The target was a transcriptional regulator from Methanolobus sp., possibly a single domain of it.

Target sequence (residues named without a prefix): MQEEPLQKLNEKEYNVVKILQTIKVRRSHALVIVALAGRKELKSSEIEKVTGLCQPEVSNTMRDLRKMDWVSVQKDPFVEQKGRPHNLYKLKYPLKTIIKTLEKQILREQHENLKIIAKLKERT

Starting antibody Fv (heavy chain H:, light chain L:, each numbered sequentially): VH: QVQLKESGPGLVAPSQSLSITCTVSGFLLTFQTTHWVRQPPGKGLEWLGIIYGNGKTAYDSALMSRLSISKDNSKSQVFLKMNSLQSTDTAMYYCASRPLLFEPDKMYWGQGTLVTVSA VL: DVLMTQTPLSLPVSLGDQASISCRSSQILVDDDGITYLEWYLQKPGQSPKLLIYKASNRASGVPDRFSGSGSGTDFTLKISGVEAEDLGVYYCFQLLHSPFTFGGGTQLEIK

Co-folded model of the target and the binder:
């Protein structure tokens, strides 16, 4: 059970990515969020394999997610330091919590749109 | 749509403190990286500092002892405070924001607010 | 701090000419991930700055294809093919790899 093969996103996971894109989450960010949500800790190279993103895309996405405090990074304690240190990434919150934050964003956008409609009503 | 608007004091006496508020619409501040930039009259852009979605900050080296950047996520407001004002702090002050999760390749700017430090 | 040096300080051009603006950084702006953290901004008279180019060479949304960015390491160039009257203003390079982030001194594009 220690070494399960690292698998790419499955069909159910891709459906979640598509839903996130529908609410305007950038595809690269949606892919990484879903990949981390379904797995424990991943190295950058493992995120590339799971999502199909290239190394620069993963790097850019991880910088954004760290700036939002949605991922944490730590050094891989199992690497013997024979080369570069490997960063291990994990999602700091359950996907349910992330979805709740996205819900707050959607509600805010709806509220702003209703204000615009209210202004139009004043002019008619 | 994302809109930013700076609100500041206009005229300030030397040695006083400056407080400017950037009000952000469109995105929760959690999803944004917000910069403060100033421009003295007739001069170039000067980066002052940044606050990330997670609340961490960084500042210009020369100004960091006088600067503080903070935010209130619930009010969608980002704050710039600068102490010990001098006439050389007279500038147009801008906030600018990048929506990380949604539009990471864009930068939205406010209109700027002029702050004059009279000698 | 990273010093960003722009040349020329002022660039007079005729409409339809090509304009070329140079930006040199005192430190390398490419990170281990292969990404270059260099942006170009245009500030038209009386307006807020506007992002033109990000990651050294990518045009921001809505930016005409006559604008192109190039370069790597410490040397960067913004080119404007077929300068138009609406391109008048001051161009800034900006690095956002090494905190504190820094602007170049600006290049004023003058039509004439």
């Amino acid at each position: 059970m220690q070494e399960e093969p690292l698998q790419k996103l499955n069909e159910k996971e891709y459906n979640v990515v598509k839903i996130l894109q529908t609410i305007k989450v950038r595809r690269s960010h949606a892919l990484v969020i879903v990949a981390l949500a379904g797995r424990k800790e991943l190295k950058s190279s493992e995120i590339e394999k799971v999502t199909g993103l290239c190394q620069p895309e993963v790097s850019n996405t991880m910088r954004d997610l760290r700036k939002m405090d949605w991922v944490s990074v730590q050094k891989d304690p199992f690497v013997e330091q024979k080369g570069r240190p490997h960063n291990l990434y994990k999602l700091k919150y359950p996907l349910k919590t992330i979805i709740k934050t996205l819900e707050k964003q959607i509600l805010r956008e709806q509220h702003e749109n209703l204000k615009i409609i209210a202004k139009l009503k004043e002019r008619t | 749509q994302v809109q930013l608007k700076e609100s500041g004091p206009g005229l300030v006496a030397p040695s006083q403190s400056l407080s400017i508020t950037c009000t952000v619409s469109g995105f929760l501040l959690t999803f944004q990286t917000t910069h403060w930039v100033r421009q003295p009259p007739g001069k170039g852009l000067e980066w002052l500092g940044i606050i990330y979605g997670n609340g961490k900050t960084a500042y210009d080296s020369a100004l960091m002892s006088r600067l503080s950047i903070s935010k209130d996520n619930s009010k969608s407001q980002v704050f710039l405070k600068m102490n010990s004002l001098q006439s050389t702090d007279t500038a147009m002050y801008y906030c600018a924001s990048r929506p990380l999760l949604f539009e990471p390749d864009k930068m939205y700017w406010g209109q700027g607010t002029l702050v004059t430090v009279s000698a | 701090d990273v010093l960003m040096t722009q040349t020329p300080l002022s660039l007079p051009v005729s409409l339809g000419d090509q304009a070329s603006i140079s930006c040199r950084s005192s430190q390398i702006l490419v990170d281990d991930d292969g990404i270059t953290y260099l942006e170009w901004y245009l500030q038209k008279p009386g307006q807020s700055p506007k992002l033109l180019i990000y990651k050294a060479s990518n045009r921001a949304s809505g930016v005409p294809d006559r604008f192109s960015g190039s370069g790597s390491g410490t040397d960067f160039t913004l080119k404007i093919s077929g300068v138009e009257a609406e391109d008048l203003g001051v161009y800034y390079c900006f690095q956002l790899l090494h905190s504190p982030f820094t602007f170049g001194g600006g290049t004023q594009l003058e039509i004439k």

All structures and outcomes here were predicted by computation, and none was measured.

Trial 1 made the swap L:Y37W in CDR-L1, where the tyrosine lay against Arg63 and hydrogen-bonded to it. The variant underperformed in silico and was dropped. Tryptophan kept the packing but not the bond, probably because it lacks the hydroxyl. New contacts from H:Thr33 to Lys67 and from L:Lys55 to Asn60 did not compensate.

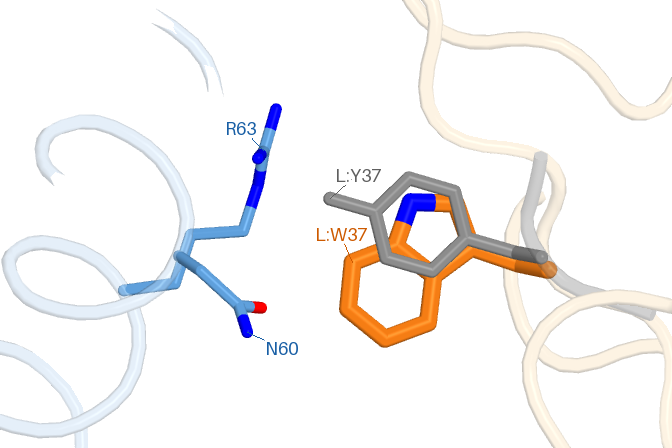
L:Y37W beside Asn60 and Arg63, with the old side chain gray, the new one orange and target residues blue. Only one of the repeated predictions is pictured each time, with dashes for its possible hydrogen bonds; the description keeps to bonds found in a majority of the models.

Trial 2 combined H:Y52S, at a CDR-H2 tyrosine resting on Lys67, with L:Y37F, at the tyrosine bonded to Arg63. The calculation strongly disfavored the pair, so the parent stayed. No reliable binding pose emerged. One swap removed a ring and the other a hydroxyl, and either loss could have been responsible.

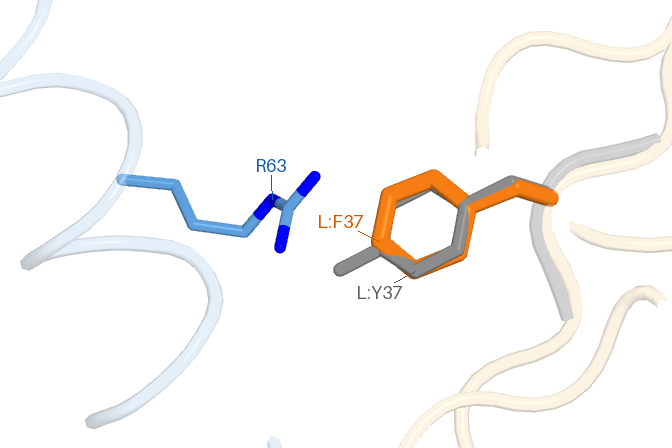
L:Y37F near Arg63, with the variant laid onto the parent's pose.

Trial 3 tested H:F31L in CDR-H1, whose phenylalanine sat against Met68, Trp70, Thr101, Leu102 and Gln105. It was superior by the score and became the parent. Leucine kept all those neighbors except Leu102, and H:Leu28 gained packing on Arg108. The smaller side chain may have fitted this largely hydrophobic patch more comfortably. The contacts alone did not explain the gain, since the H:Val24–Arg108 and L:Asp33–Ser59 hydrogen bonds and the H:Asp105–Arg26 salt bridge disappeared, while L:Lys55 came near the like-charged Arg26.

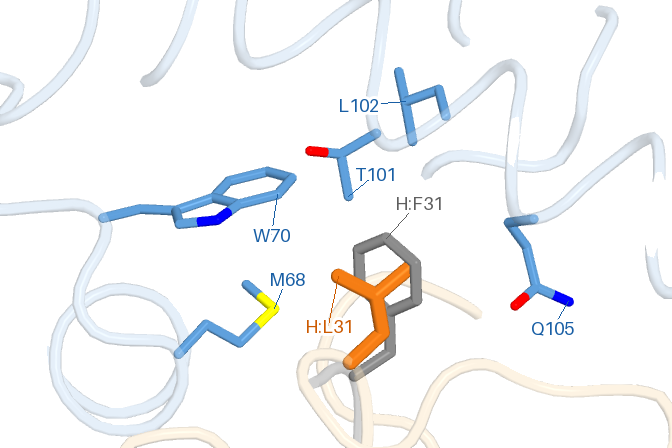
H:F31L among Met68, Trp70, Thr101, Leu102 and Gln105.

Trial 4 introduced H:T33G at a CDR-H1 threonine that only grazed Lys67. This design was far inferior by the score and was discarded. The model could not place it confidently on the target. So light a contact hardly explained that, but glycine may have loosened the loop or removed support for its neighbors.

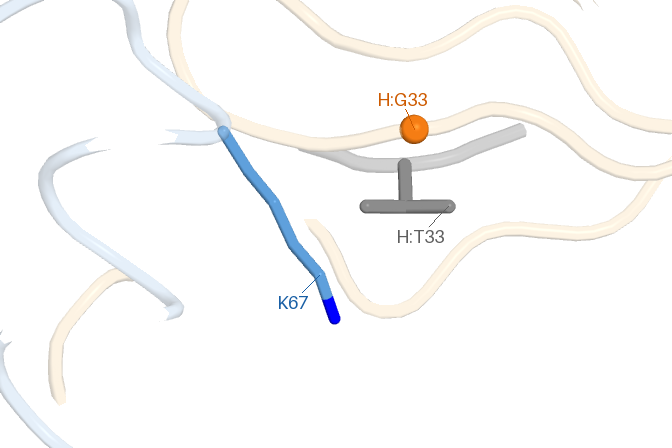
H:T33G near Lys67, with the variant superimposed on the parent's pose.

In trial 5, H:D105Y replaced a CDR-H3 aspartate that no longer had a lasting contact with the target. The calculation favored the swap, and it was carried forward. The tyrosine only brushed Arg26, but the backbones of H:Leu100 and H:Phe102 gained hydrogen bonds to that arginine, and H:Glu103 formed a backbone-to-backbone bond with Lys24. L:Lys55 also no longer crowded Arg26. The benefit was probably indirect, with CDR-H3 settling better along this target loop.

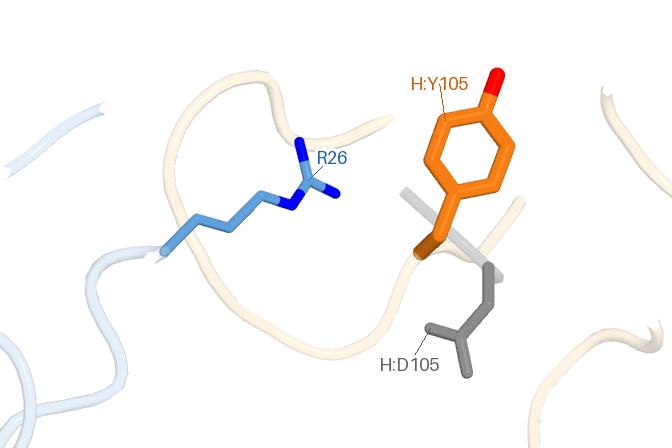
H:D105Y beside Arg26.

Trial 6 made L:D33Q in CDR-L1, where the aspartate touched Ser59 and hydrogen-bonded to it. The score was essentially unchanged, and the parent was retained. Glutamine still packed on Ser59 but reached Gln55, packing there and bonding to it instead. One polar contact seemed to have been traded for another of similar worth.

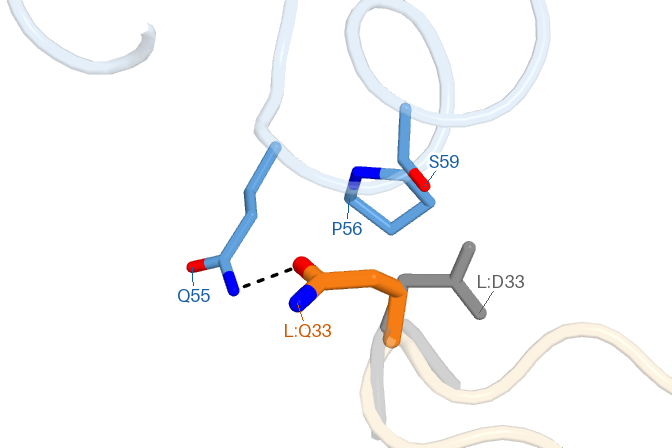
L:D33Q with Gln55, Pro56 and Ser59.

Trial 7 tried H:L101M. This CDR-H3 leucine nestled among Val25, His29, Met68 and Trp70, with its backbone bonded to that of Arg26. The variant tied with the parent in silico and was not adopted. Methionine reproduced all those contacts, as a flexible hydrophobic side chain of similar size might. Elsewhere, H:Glu103 gained a salt bridge to Arg26 and H:Phe102 lost touch with Gln105.

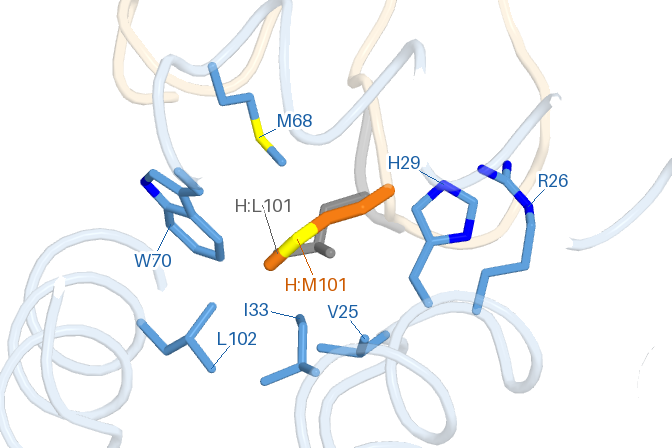
H:L101M amid Val25, Arg26, His29, Met68 and Trp70.

Trial 8 paired H:G53F, at a CDR-H2 glycine bonded backbone to backbone with Lys67, with L:L96V, at a CDR-L3 leucine lacking any consistent target contact. The pair underperformed badly in silico, leaving the parent in place. No trustworthy pose was found. A bulky ring might have blocked the close backbone approach, although the two swaps were not tested separately.

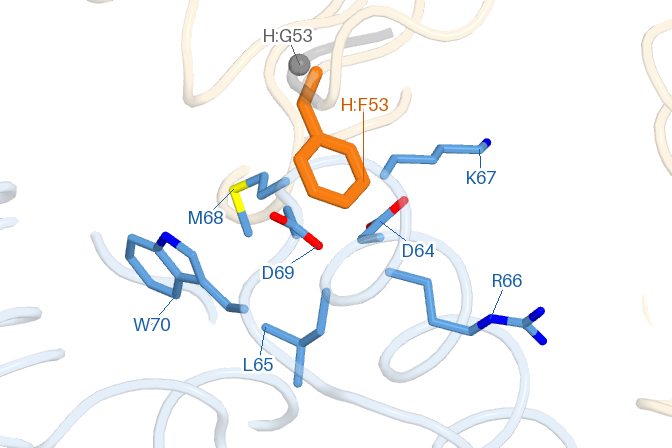
H:G53F near Arg66, Lys67, Met68 and Asp69, with the variant overlaid on the parent's pose.

Trial 9 joined H:Y52E, at the tyrosine resting on Lys67, with H:P99S, at a CDR-H3 proline in glancing contact with Arg26. Together they outperformed the parent in silico and replaced it. Glutamate preserved the packing on Lys67 and added a salt bridge. The backbone of H:Ser99 hydrogen-bonded to Arg26, while that of H:Leu100 stopped doing so. Charge pairing and a less constrained loop were both plausible reasons, and neither swap could be credited alone.

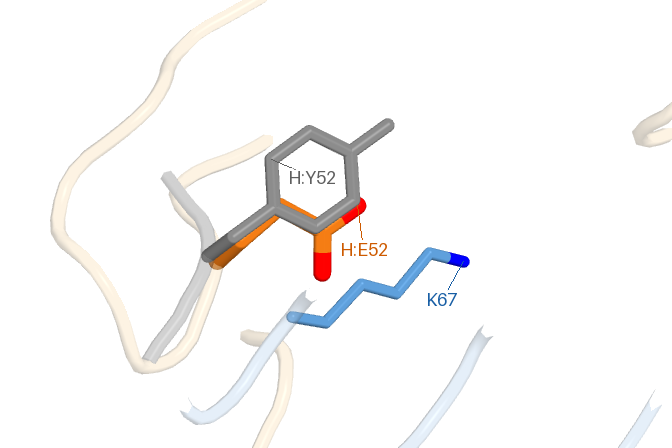
H:Y52E next to Lys67.

Trial 10 applied H:E52Y, reverting the glutamate paired with Lys67, and H:L101Y, at the leucine among Val25, His29, Met68 and Trp70. The result was heavily disfavored by the calculation and set aside. H:Tyr52 packed on Lys67 without a salt bridge, and H:Tyr101 touched only Leu102, losing the backbone bond to Arg26. L:Asp33 and L:Ile35 also lost their packing on Ser59 and Pro56. Earlier parents had tolerated H:Tyr52, so suspicion fell mainly on the ring at H:101.

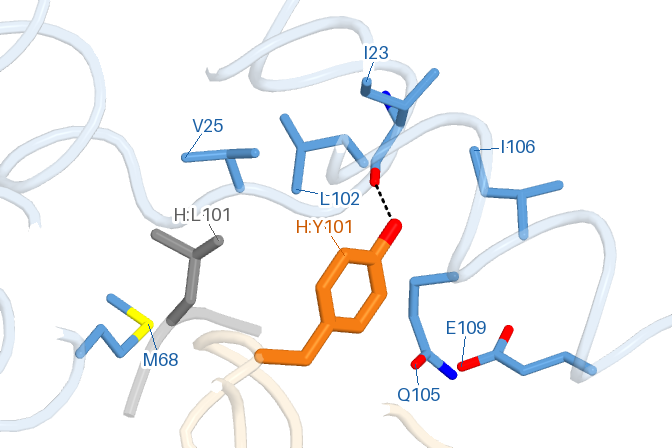
H:L101Y with Ile23, Val25, Met68, Leu102 and Gln105.

Trial 11 examined L:D32F, at a CDR-L1 aspartate that just reached Gln55. The calculation showed no clear preference, so the parent stood. Phenylalanine made equally faint contact, suggesting that this position was too peripheral for its chemistry to matter much.

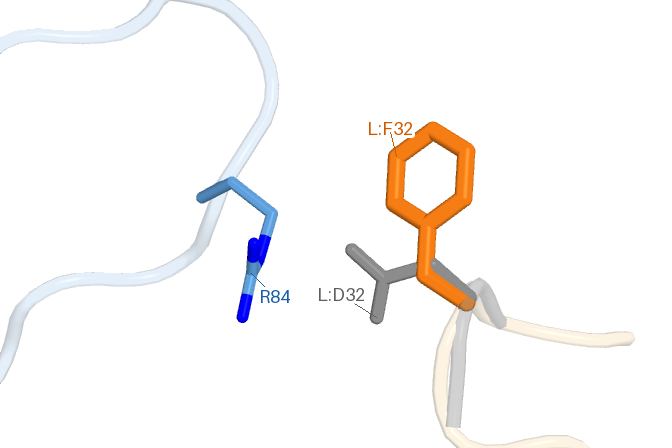
L:D32F shown with Arg84.

Trial 12 combined H:T33E, at the threonine grazing Lys67, with L:I35Q, at a CDR-L1 isoleucine lying on Pro56 and Asn60. The design scored about level with the parent and was not kept. H:Glu33 formed a salt bridge to Lys67 while H:Glu52 lost its own, so the second acid apparently just took over the same partner. L:Gln35 held Pro56 but not Asn60. L:Tyr37 gained packing on Arg63, and L:Asp33 lost a salt bridge that it had made to that residue in the parent.

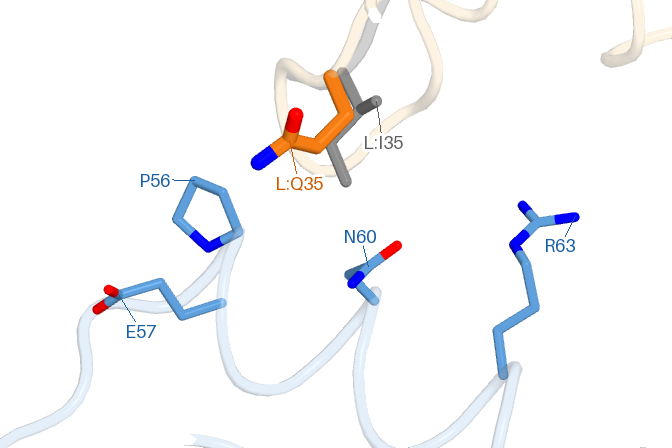
L:I35Q beside Pro56, Glu57, Asn60 and Arg63.

Trial 13 made H:G26S and H:L28V in CDR-H1. Both old residues bonded to Gln105 through their backbones, and the leucine also packed on Lys104, Gln105 and Arg108. The pair was neither superior nor inferior by the score, and the parent remained. Both backbone bonds survived, while the shorter valine lost Arg108. New hydrogen bonds from H:Ser25 to Glu112 and from the H:Phe27 backbone to Arg108 may have offset that loss.

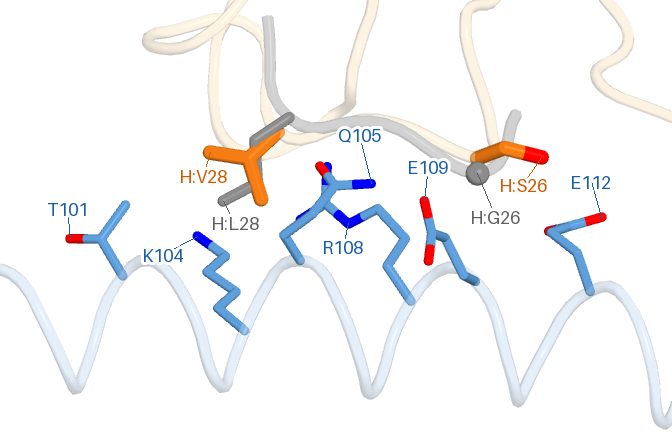
H:L28V and H:G26S alongside Lys104, Gln105, Arg108 and Glu112.

Trial 14 tested H:L101Y alone, at the leucine packed on Val25, His29, Met68 and Trp70. It fell far below the parent by the score and was rejected. Tyrosine kept Val25, Met68 and the Arg26 backbone bond and reached Leu102, but lost His29 and Trp70. H:Phe102 lost Val25 and Leu102, and the H:Glu52–Lys67 salt bridge broke, though H:Glu103 gained one to Arg26. The rigid, polar-tipped ring probably fitted poorly where leucine and methionine had both been accommodated. This swap alone could have accounted for trial 10.

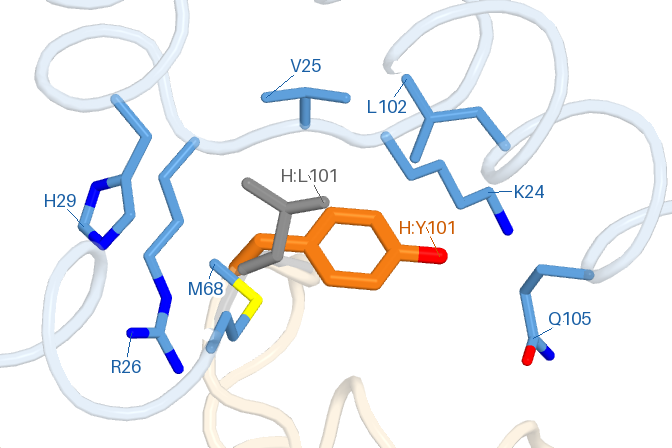
H:L101Y among Val25, Arg26, His29, Met68 and Leu102.

The best design was that of trial 9, carrying H:F31L, H:Y52E, H:P99S and H:D105Y. It far outperformed the starting design in silico, and its interface was predicted with confidence.

Final sequence: VH: QVQLKESGPGLVAPSQSLSITCTVSGFLLTLQTTHWVRQPPGKGLEWLGIIEGNGKTAYDSALMSRLSISKDNSKSQVFLKMNSLQSTDTAMYYCASRSLLFEPYKMYWGQGTLVTVSA VL: DVLMTQTPLSLPVSLGDQASISCRSSQILVDDDGITYLEWYLQKPGQSPKLLIYKASNRASGVPDRFSGSGSGTDFTLKISGVEAEDLGVYYCFQLLHSPFTFGGGTQLEIK

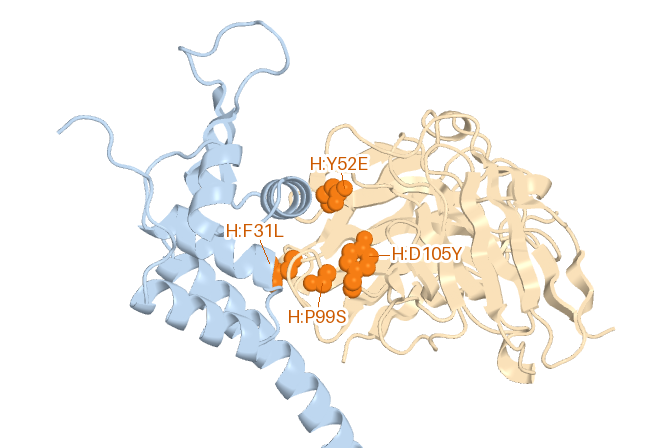
The whole final complex, with the target pale blue, the binder pale orange and side chains that differ from the start as orange spheres.

Overall, the predictions favored a hydrophobic center on Val25, Met68, Trp70 and Leu102, covered by H:Leu31, H:Leu100, H:Leu101 and H:Phe102. Leucine was preferred to phenylalanine at H:31, and leucine or methionine to tyrosine at H:101. Around that center they favored backbone hydrogen bonds from CDR-H3 to Lys24 and Arg26, with tyrosine at H:105, and from CDR-H1 to Gln105. The best design met Lys67 with the backbones of H:Gly53 and H:Asn54 and with glutamate at H:52, which arrived together with H:Ser99. A second acid nearby brought no evident gain. Arg63 was met by L:Asp31, L:Asp33 and the hydrogen bond from L:Tyr37, while L:32 and L:33 tolerated the swaps tried.

The predictions argued against tyrosine at H:101, glycine at H:33 and tryptophan at L:37. On the weaker evidence of paired swaps, they also argued against bulk at H:53 and against combining H:Ser52 with L:Phe37.